# Designing a minibinder against ASA_3207

A phenylalanine projecting from a helix marked the centre of the site, with charged and polar side chains around it and a loop nearby. The target was the nucleotide-binding protein ASA_3207 from Aeromonas salmonicida, and the binder was a helical protein of 77 residues. All structures and binding effects described here were computed, not measured.

Target sequence: MPSFDIVSEVKMNEVLNAVDNANRELATRFDFRGVEASFELNKEEVKLEADADFQLKQMVEILRAALLKRNIENSSMDVGDSVHSGKRFHLNVKFKQGIEKEIAKKLVKLIKDSKIKVQVAIQGDEVRVTGKKRDDLQEAMALVRGAELGQPMQFQNFRD

Starting binder sequence: NLSEKEKKEIMKKLVKLGKYLLKEVEDEEDRKELIEYFKKYVKEGDIEKFVAFLFSIAIFAGISEEKYEEMLKKALQ

Here is the predicted structure of the unmutated complex.
């Protein structure tokens, strides 16, 4: 039977490129003149560090824009709380890798409530959609694309 | 090179601009935080750092870079 998988993936090499671009923007911004600020990618988290909370807020927006240029949607970000340590402030931005369990449940309910003639199953951090007709699969994809579930979704592993 | 008297006069003008910009920040929590840093930067007396901070306030207020630059030039006349 025709099928596809719904996934939520963030390409960390693209995150690295966005971080490099964000650091270059910091170097050119005159509102950061005389400010010790940086972005640092450590594994799958980006650490933002600055002299003040308001600077971290601006840096989150710089990072959002840099990520969007690399086709990483803002809904993939989990922006942590500001932490004051000594004279410095920092926060960490995590990336949502794989579909979170609560979001997967919402996704299944959304598809089932739609009455589209497909079967939907949670498989680890992915969701599989199976149906007899490709038109039904396309309808399910359009439904999911139109939903704002709190994570970006990608469709892959198309099978006949 | 600016004298200490000239620096004080410039800072006085910049403080006036900063007070106007702070009023334009609609989010109460953001404005409150910015006011705390405003007091700190005025105490430091570093003109270049303060001008950079004023631009940060303008961003929070939704003021374009072009409009901010016009406001800054006018304030320093």
């Amino acid at each position: 039977m025709p099928s596809f998988d719904i996934v939520s993936e963030v390409k960390m090499n693209e995150v690295l490129n966005a971080v490099d671009n964000a650091n270059r923007e910091l170097a050119t911004r005159f509102d950061f003149r005389g400010v010790e600020a940086s972005f640092e990618l450590n594994k799958e988290e980006v650490k933002l560090e600055a002299d003040a909370d308001f600077q971290l807020k601006q840096m989150v927006e710089i990072l959002r824009a840099a990520l969007l240029k690399r086709n990483i949607e803002n809904s993939s970000m989990d922006v942590g709380d500001s932490v004051h340590s000594g004279k410095r402030f920092h926060l960490n931005v995590k990336f949502k890798q794989g579909i979170e369990k609560e979001i997967a449940k919402k996704l299944v309910k959304l598809i089932k409530d739609s009455k589209i003639k497909v079967q939907v199953a949670i498989q680890g951090d992915e969701v599989r959609v199976t149906g007899k007709k490709r038109d039904d699969l396309q309808e399910a994809m359009a439904l999911v694309r139109g939903a704002e579930l709190g994570q970006p979704m990608q469709f892959q592993n198309f099978r006949d | 090179n600016l004298s200490e008297k000239e620096k004080k006069e410039i800072m006085k003008k910049l403080v006036k601009l900063g007070k106007y910009l702070l009023k334009e920040v609609e989010d109460e929590e953001d404005r409150k935080e910015l006011i705390e840093y405003f007091k700190k930067y005025v105490k430091e007396g570093d003109i270049e750092k303060f001008v950079a901070f004023l631009f940060s306030i303008a961003i929070f207020a939704g003021i374009s870079e072009e409009k901010y630059e016009e406001m800054l030039k006018k304030a320093l006349q």

In the starting model, binder residues Glu33, Leu34, Tyr37 and Tyr41 of helix 2 and Phe53, Ser56 and Phe60 of helix 3 surrounded that phenylalanine, the target's Phe54. Binder Asp30 and Glu33 formed salt bridges with target Lys57, while binder Ala52 and Phe55 lay against the target loop containing Phe30 and Asp31. Every edit was made in the binder, and each variant was compared with the parent sequence, the best design up to that point.

## 1. E65I + Y68R

With E65I + Y68R engineered into the binder, the target was predicted to find it a much tighter partner. Neither position, both in helix 4, touched the target steadily before or after. Elsewhere, binder Ile59 settled against target Asp31, and binder Ser56 lost its hydrogen bond to target Gln58. These shifts did not readily explain the gain, which may have come indirectly through the binder's fold. Both edits entered the parent sequence.

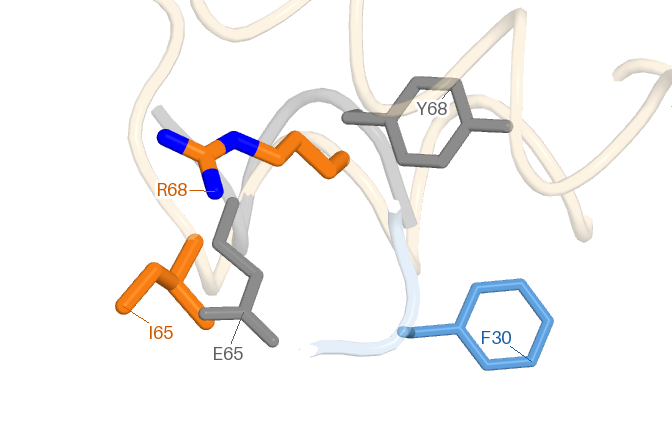
E65I + Y68R near target Phe30, with old side chains in gray, new ones in orange and target residues in blue. Each close-up shows one of several predicted models, with close polar atoms joined by dashes; the text goes by what most predictions agree on, which may be fewer bonds.

## 2. A52S + S56M

For predicted binding, A52S + S56M was very harmful. In helix 3, Ser52 kept alanine's contact with target Asp31 and added a hydrogen bond to the backbone of target Phe30. Met56 reached beyond target Phe54 to Asp31, Phe32 and Gln58. A broader set of contacts thus gave no advantage, perhaps because the larger side chains crowded a close approach. The pair was discarded.

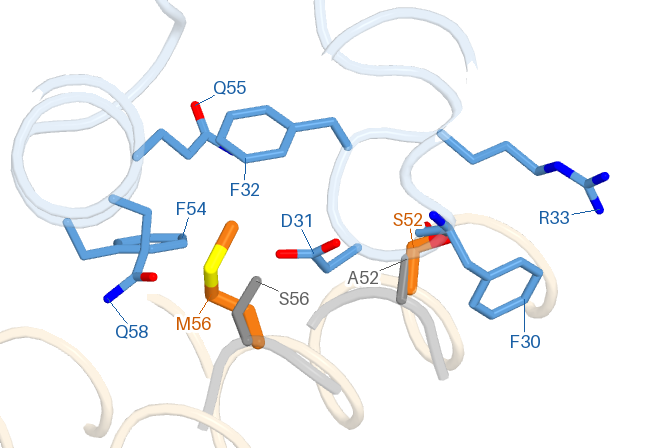
A52S + S56M with target Phe30, Asp31, Phe32, Phe54 and Gln58.

## 3. Y37F + S56Y

The predicted outcome of Y37F + S56Y was a large loss of affinity. Binder Tyr37 had rested on target Ala52 and Phe54, and binder Ser56 on that same phenylalanine. The variant could not be placed reliably on the target. Either removing the hydroxyl at 37 or putting a ring in the small space at 56 could have been responsible, and neither edit was kept.

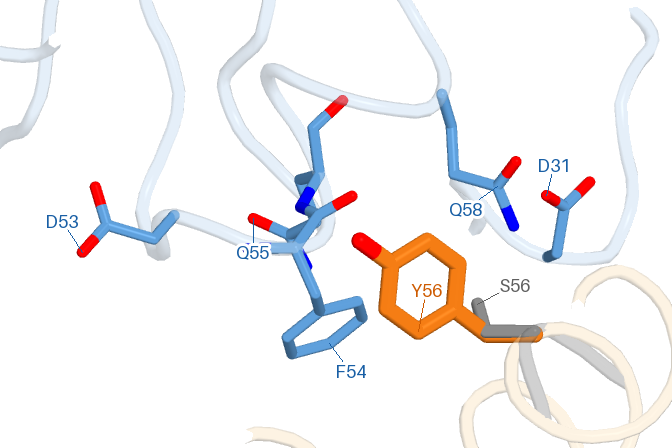
S56Y, overlaid on the parent's pose, with target Asp31, Phe54 and Gln58.

## 4. I59W

I59W was judged better in predicted binding. Ile59, in binder helix 3, had touched Asp31 in the target loop, whereas tryptophan lay on Gln58 and Glu61 of the target helix. Its broad indole ring plausibly covered the hydrocarbon portions of these long polar side chains. Binder Ser56 regained its hydrogen bond to target Gln58, although binder Glu48 lost a salt bridge with target Arg33. I59W joined the parent sequence.

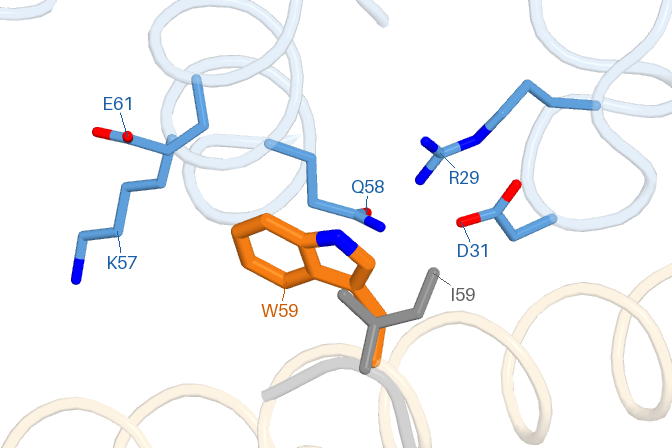
I59W with target Asp31, Gln58 and Glu61.

## 5. F55W + W59H

Applied to the parent, F55W + W59H yielded a far looser binder in the prediction. Trp55 contacted target Phe30 and Asp31, as phenylalanine had. His59 stayed on target Gln58 but replaced packing on Glu61 with a hydrogen bond. That bond may have been poor compensation for a smaller ring, though added bulk at 55 could also have contributed. The parent was retained.

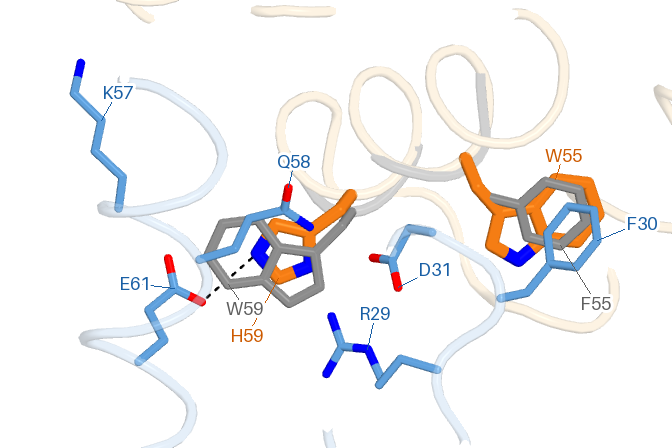
F55W + W59H with target Phe30, Asp31, Gln58 and Glu61.

## 6. S56G

Given S56G, the binder was expected to hold the target much more loosely. Serine had packed against target Phe54 and hydrogen-bonded to Gln58, while glycine only grazed target Asp31 and Gln58. Removing the side chain probably left a gap, and glycine also tends to destabilize helices. Ser56 stayed.

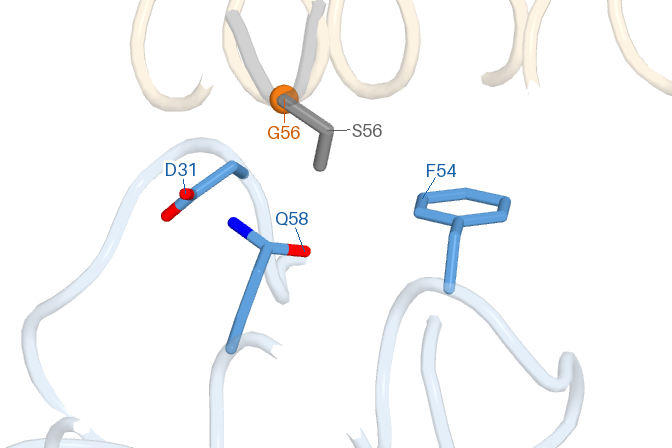
S56G with target Asp31, Phe54 and Gln58.

## 7. W59L

In terms of modelled affinity, W59L was strongly detrimental. Leucine still touched target Gln58 but did not extend to Glu61. Since isoleucine had also fared worse than tryptophan, the position appeared to need the reach of a large ring, beyond simple hydrophobicity. The edit was dropped.

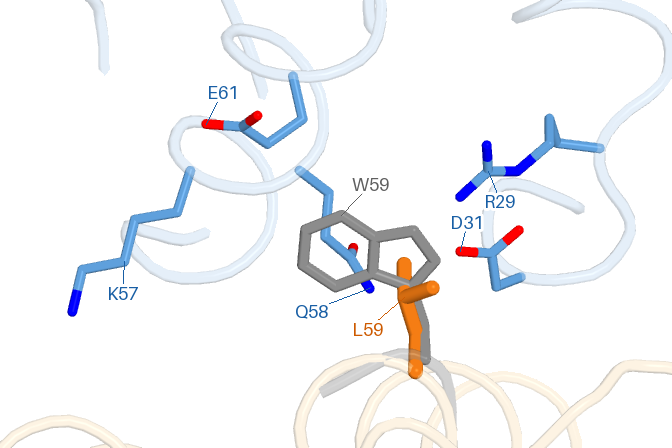
W59L with target Gln58 and Glu61.

## 8. L34F + Y37E

For L34F + Y37E, the calculation gave a steep fall in affinity. In the parent, both helix 2 residues packed on target Phe54, and Tyr37 also touched target Ala52 and hydrogen-bonded to the backbone of Asp53. No dependable bound arrangement emerged for the variant. Glutamate would have replaced a ring with a negative charge near the acidic Asp53, and phenylalanine might have overfilled position 34. Neither edit was adopted.

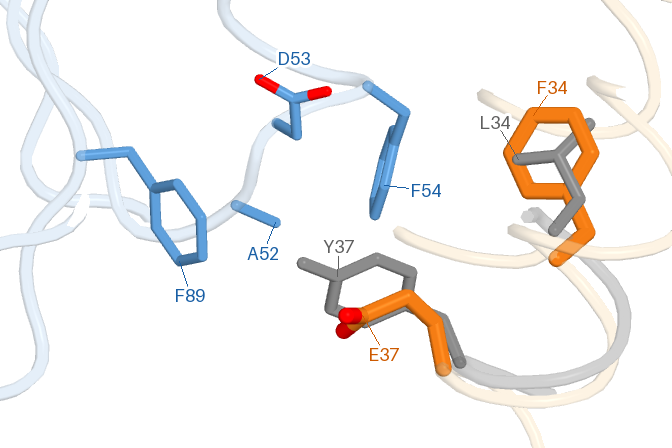
L34F + Y37E with target Ala52, Asp53, Phe54 and Phe89.

## 9. F55Y + S56L

The computed verdict on F55Y + S56L was much worse binding. Binder Phe55 had lain on target Phe30 and Asp31, and binder Ser56 against target Phe54 and Gln58, but the variant's position on the target was uncertain. Leucine added bulk and could not supply serine's hydrogen bond, while tyrosine brought a hydroxyl to a packing surface. Their effects could not be separated, and both were set aside.

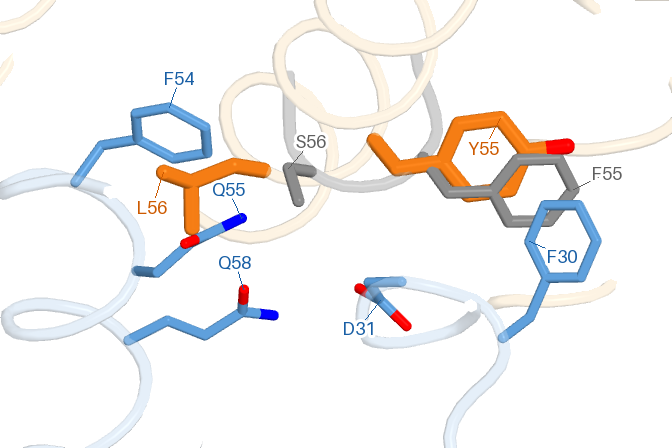
F55Y + S56L with target Phe30, Asp31, Phe54 and Gln58.

## 10. A52W + F53Y

Introducing A52W + F53Y produced a binder predicted to be far weaker. Trp52 exchanged alanine's contact with target Asp31 for packing on Phe30 and Arg33, and binder Val51 lost touch with target Phe30. Binder Tyr53 remained on target Phe54. The indole may have wedged helix 3 away from the loop, or the new hydroxyl may have been poorly accommodated. The parent stood.

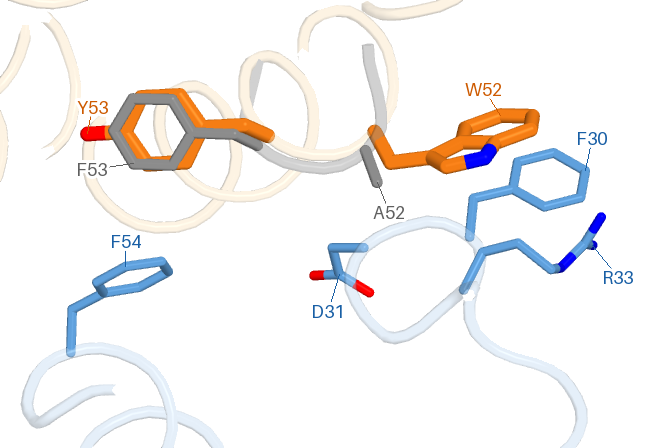
A52W + F53Y with target Phe30, Asp31, Arg33 and Phe54.

## 11. Y37L + F53W

Once Y37L + F53W was built in, the target was predicted to find the binder a much looser partner. Both original rings had bordered target Phe54, and the variant had no well-defined placement. Leucine could not reproduce Tyr37's hydrogen bond to the target backbone, and tryptophan demanded more room. Shrinking one wall of the pocket while enlarging another probably spoiled its shape, and the pair was rejected.

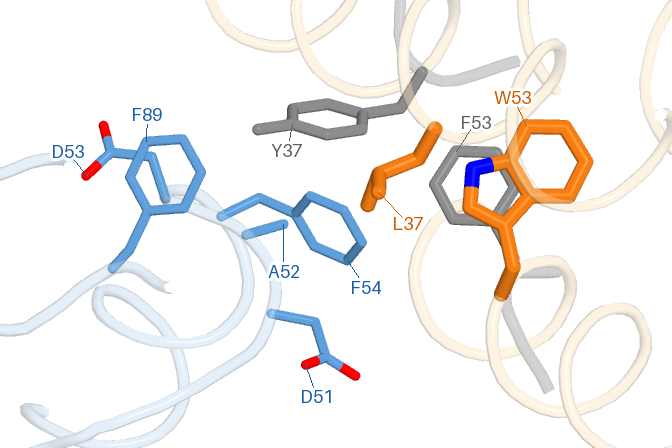
Y37L + F53W with target Ala52, Asp53, Phe54 and Phe89.

## 12. Y37A + S56Q

For computed binding, Y37A + S56Q was highly damaging. Ala37 still touched target Phe54 but lost the contacts with target Ala52 and Asp53, and binder Tyr41 came away from Phe54. Gln56 packed on target Asp31 and Phe54, hydrogen-bonding to the Asp31 backbone instead of to Gln58. A more open pocket and a longer side chain at 56 were both plausible causes. Neither edit was carried forward.

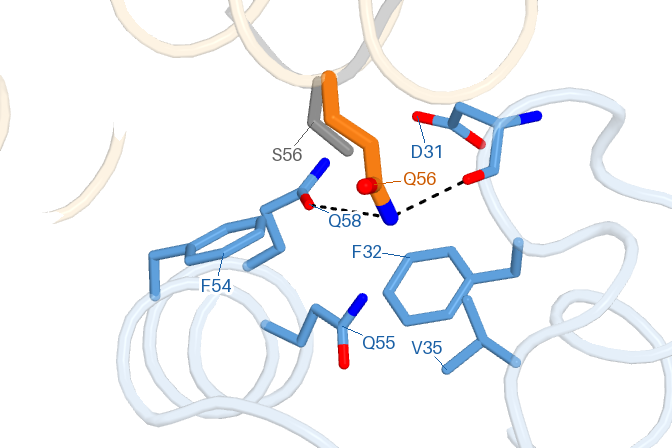
S56Q with target Asp31, Phe54 and Gln58.

## 13. A52P

The prediction for A52P was essentially no change in affinity. Proline kept the contact with target Asp31 and added Phe30 and Arg33, while binder Tyr41 lost contact with target Phe54. Proline often disrupts helices, but its compact ring seemed tolerable here, with gains and losses perhaps cancelling. The parent kept alanine.

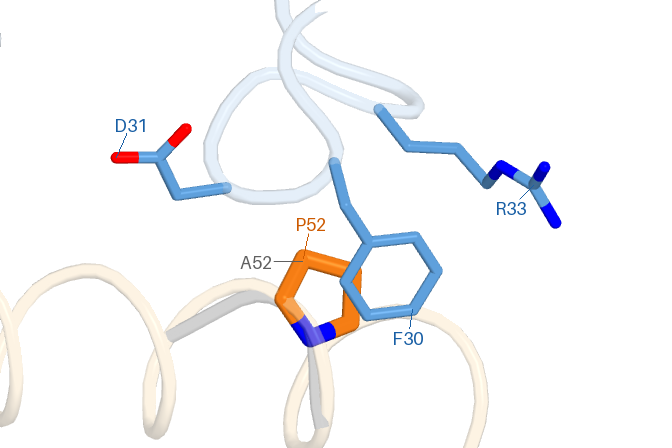
A52P with target Phe30, Asp31 and Arg33.

## 14. L34F

L34F alone was judged far worse in modelled binding. Phenylalanine packed on target Phe54 just as leucine had, so the contacts did not explain the loss. A rigid, larger ring may have fitted the pocket less well. This edit could by itself have accounted for much of the decline in variant 8, and Leu34 was retained.

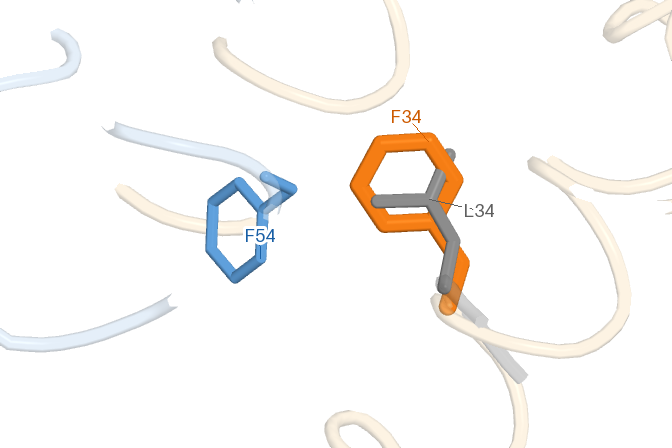
L34F with target Phe54.

## 15. Y37F + W59L

Combining Y37F + W59L yielded a much looser predicted binder, and the model no longer settled on a reliable complex. The edits removed the hydroxyl of Tyr37, which had hydrogen-bonded to the target's Asp53 backbone, and the indole that had covered target Gln58 and Glu61. W59L had already been costly alone, so the result could not establish the hydroxyl's value. Both edits were discarded.

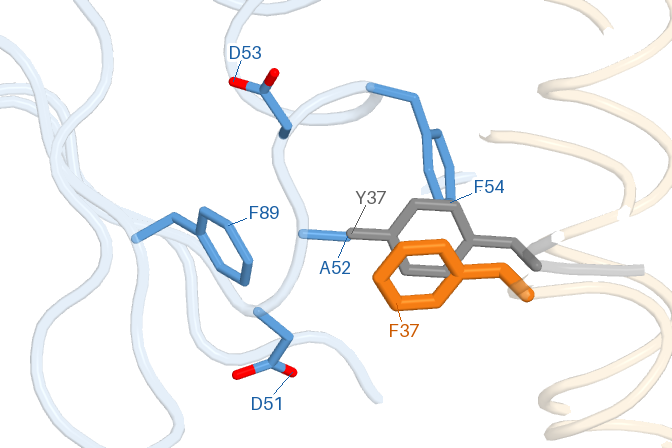
Y37F with target Ala52, Asp53, Phe54 and Phe89.

## 16. L34R

With L34R in place, the binder was expected to be a far weaker partner for the target. Leucine had packed on target Phe54, but the arginine variant could not be positioned with confidence. Although arginine can stack on aromatic rings, its length and charge probably suited this hydrophobic pocket poorly. The parent was unchanged.

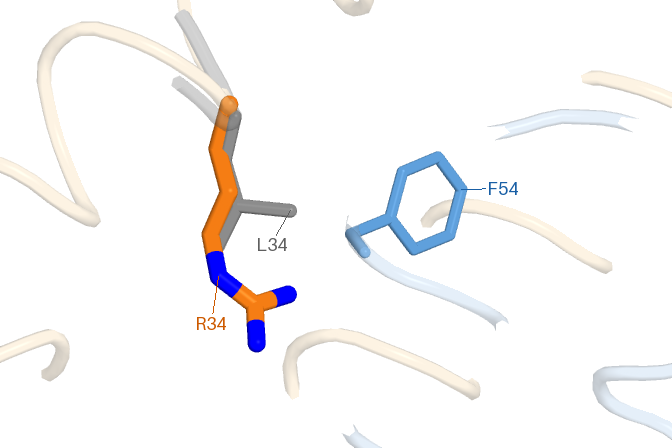
L34R, overlaid on the parent's pose, with target Phe54.

## 17. L34K

For predicted affinity, L34K was severely harmful. Leucine's contact with target Phe54 again gave way to an uncertain complex. Lysine's hydrocarbon stem apparently could not stand in for a branched, uncharged side chain. Together with the phenylalanine and arginine results, this suggested that position 34 depended on both shape and hydrophobicity, and leucine remained.

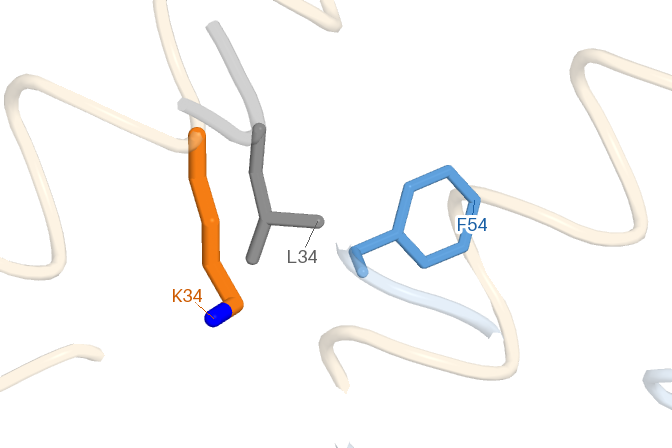
L34K with target Phe54.

## 18. D30Y

The computed result of D30Y was a loss of affinity, though a milder one than at position 34. Asp30, in binder helix 2, had formed a salt bridge with target Lys57, whereas tyrosine only packed against it. Charge pairing appeared to serve this lysine better than aromatic contact, so aspartate was kept.

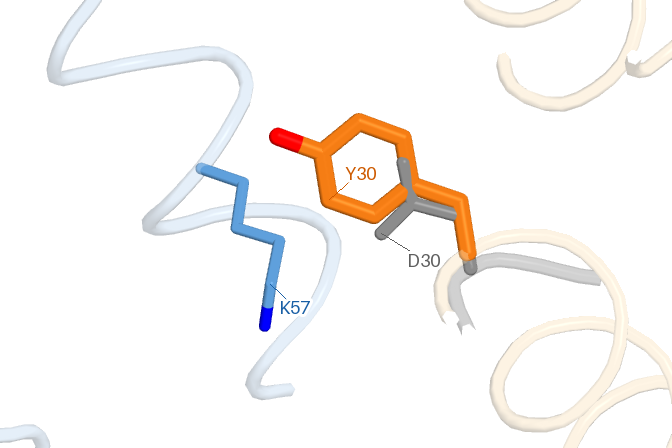
D30Y with target Lys57.

## 19. E33D

E33D was judged to make little difference to predicted binding. Like glutamate, aspartate at this helix 2 position formed a salt bridge with target Lys57 and sat near the like-charged target Asp53. Being shorter, it lost both the packing on target Phe54 and the hydrogen bond to that residue's backbone. The preserved charge pairing probably mattered more than those contacts. Glu33 stayed in the parent.

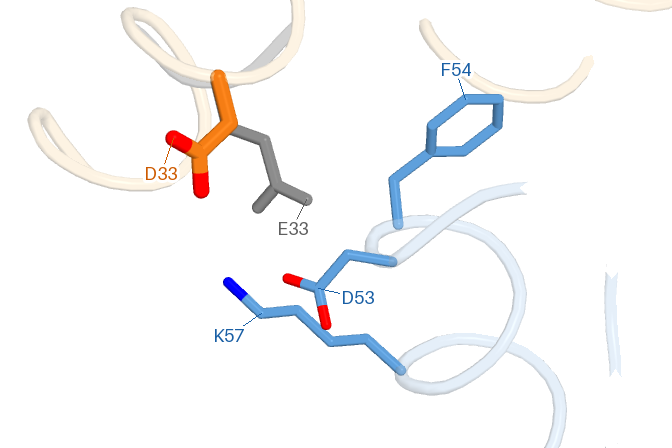
E33D with target Asp53, Phe54 and Lys57.

## The resulting design

The best design was variant 4, carrying I59W + E65I + Y68R. It was predicted to bind far better than the starting binder, and its interface was modelled with confidence.

Final binder sequence: NLSEKEKKEIMKKLVKLGKYLLKEVEDEEDRKELIEYFKKYVKEGDIEKFVAFLFSIAWFAGISIEKREEMLKKALQ

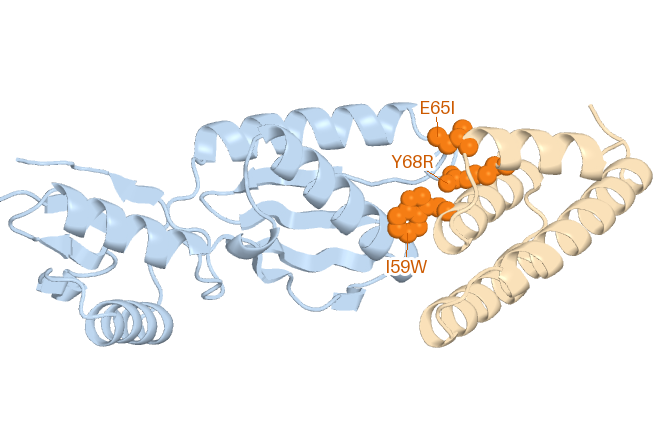
The final complex, with the target in pale blue, the binder in pale orange and side chains that differ from the start as orange spheres.

## What the target favored

The predictions favored a closely fitted pocket around target Phe54, lined by binder Leu34, Tyr37, Tyr41, Phe53, Ser56 and Phe60. Position 34 did best with leucine, and position 56 with a small serine able to hydrogen-bond to target Gln58. Tyr37, Phe53 and the nearby Phe55 were changed only in pairs, so the case for each was less direct, while Tyr41 and Phe60 were never varied.

Around the pocket, the models preferred tryptophan at binder position 59, spanning target Gln58 and Glu61, and acidic residues at binder positions 30 and 33, facing target Lys57. Against the target's Phe30 and Asp31, they accepted a compact alanine or proline at binder position 52. Away from the interface, they favored binder Ile65 and Arg68 as a pair.

The predictions argued against an aromatic ring or a positive charge at binder position 34, glycine and probably larger side chains at 56, a smaller side chain at 59, and giving up the salt bridge at 30.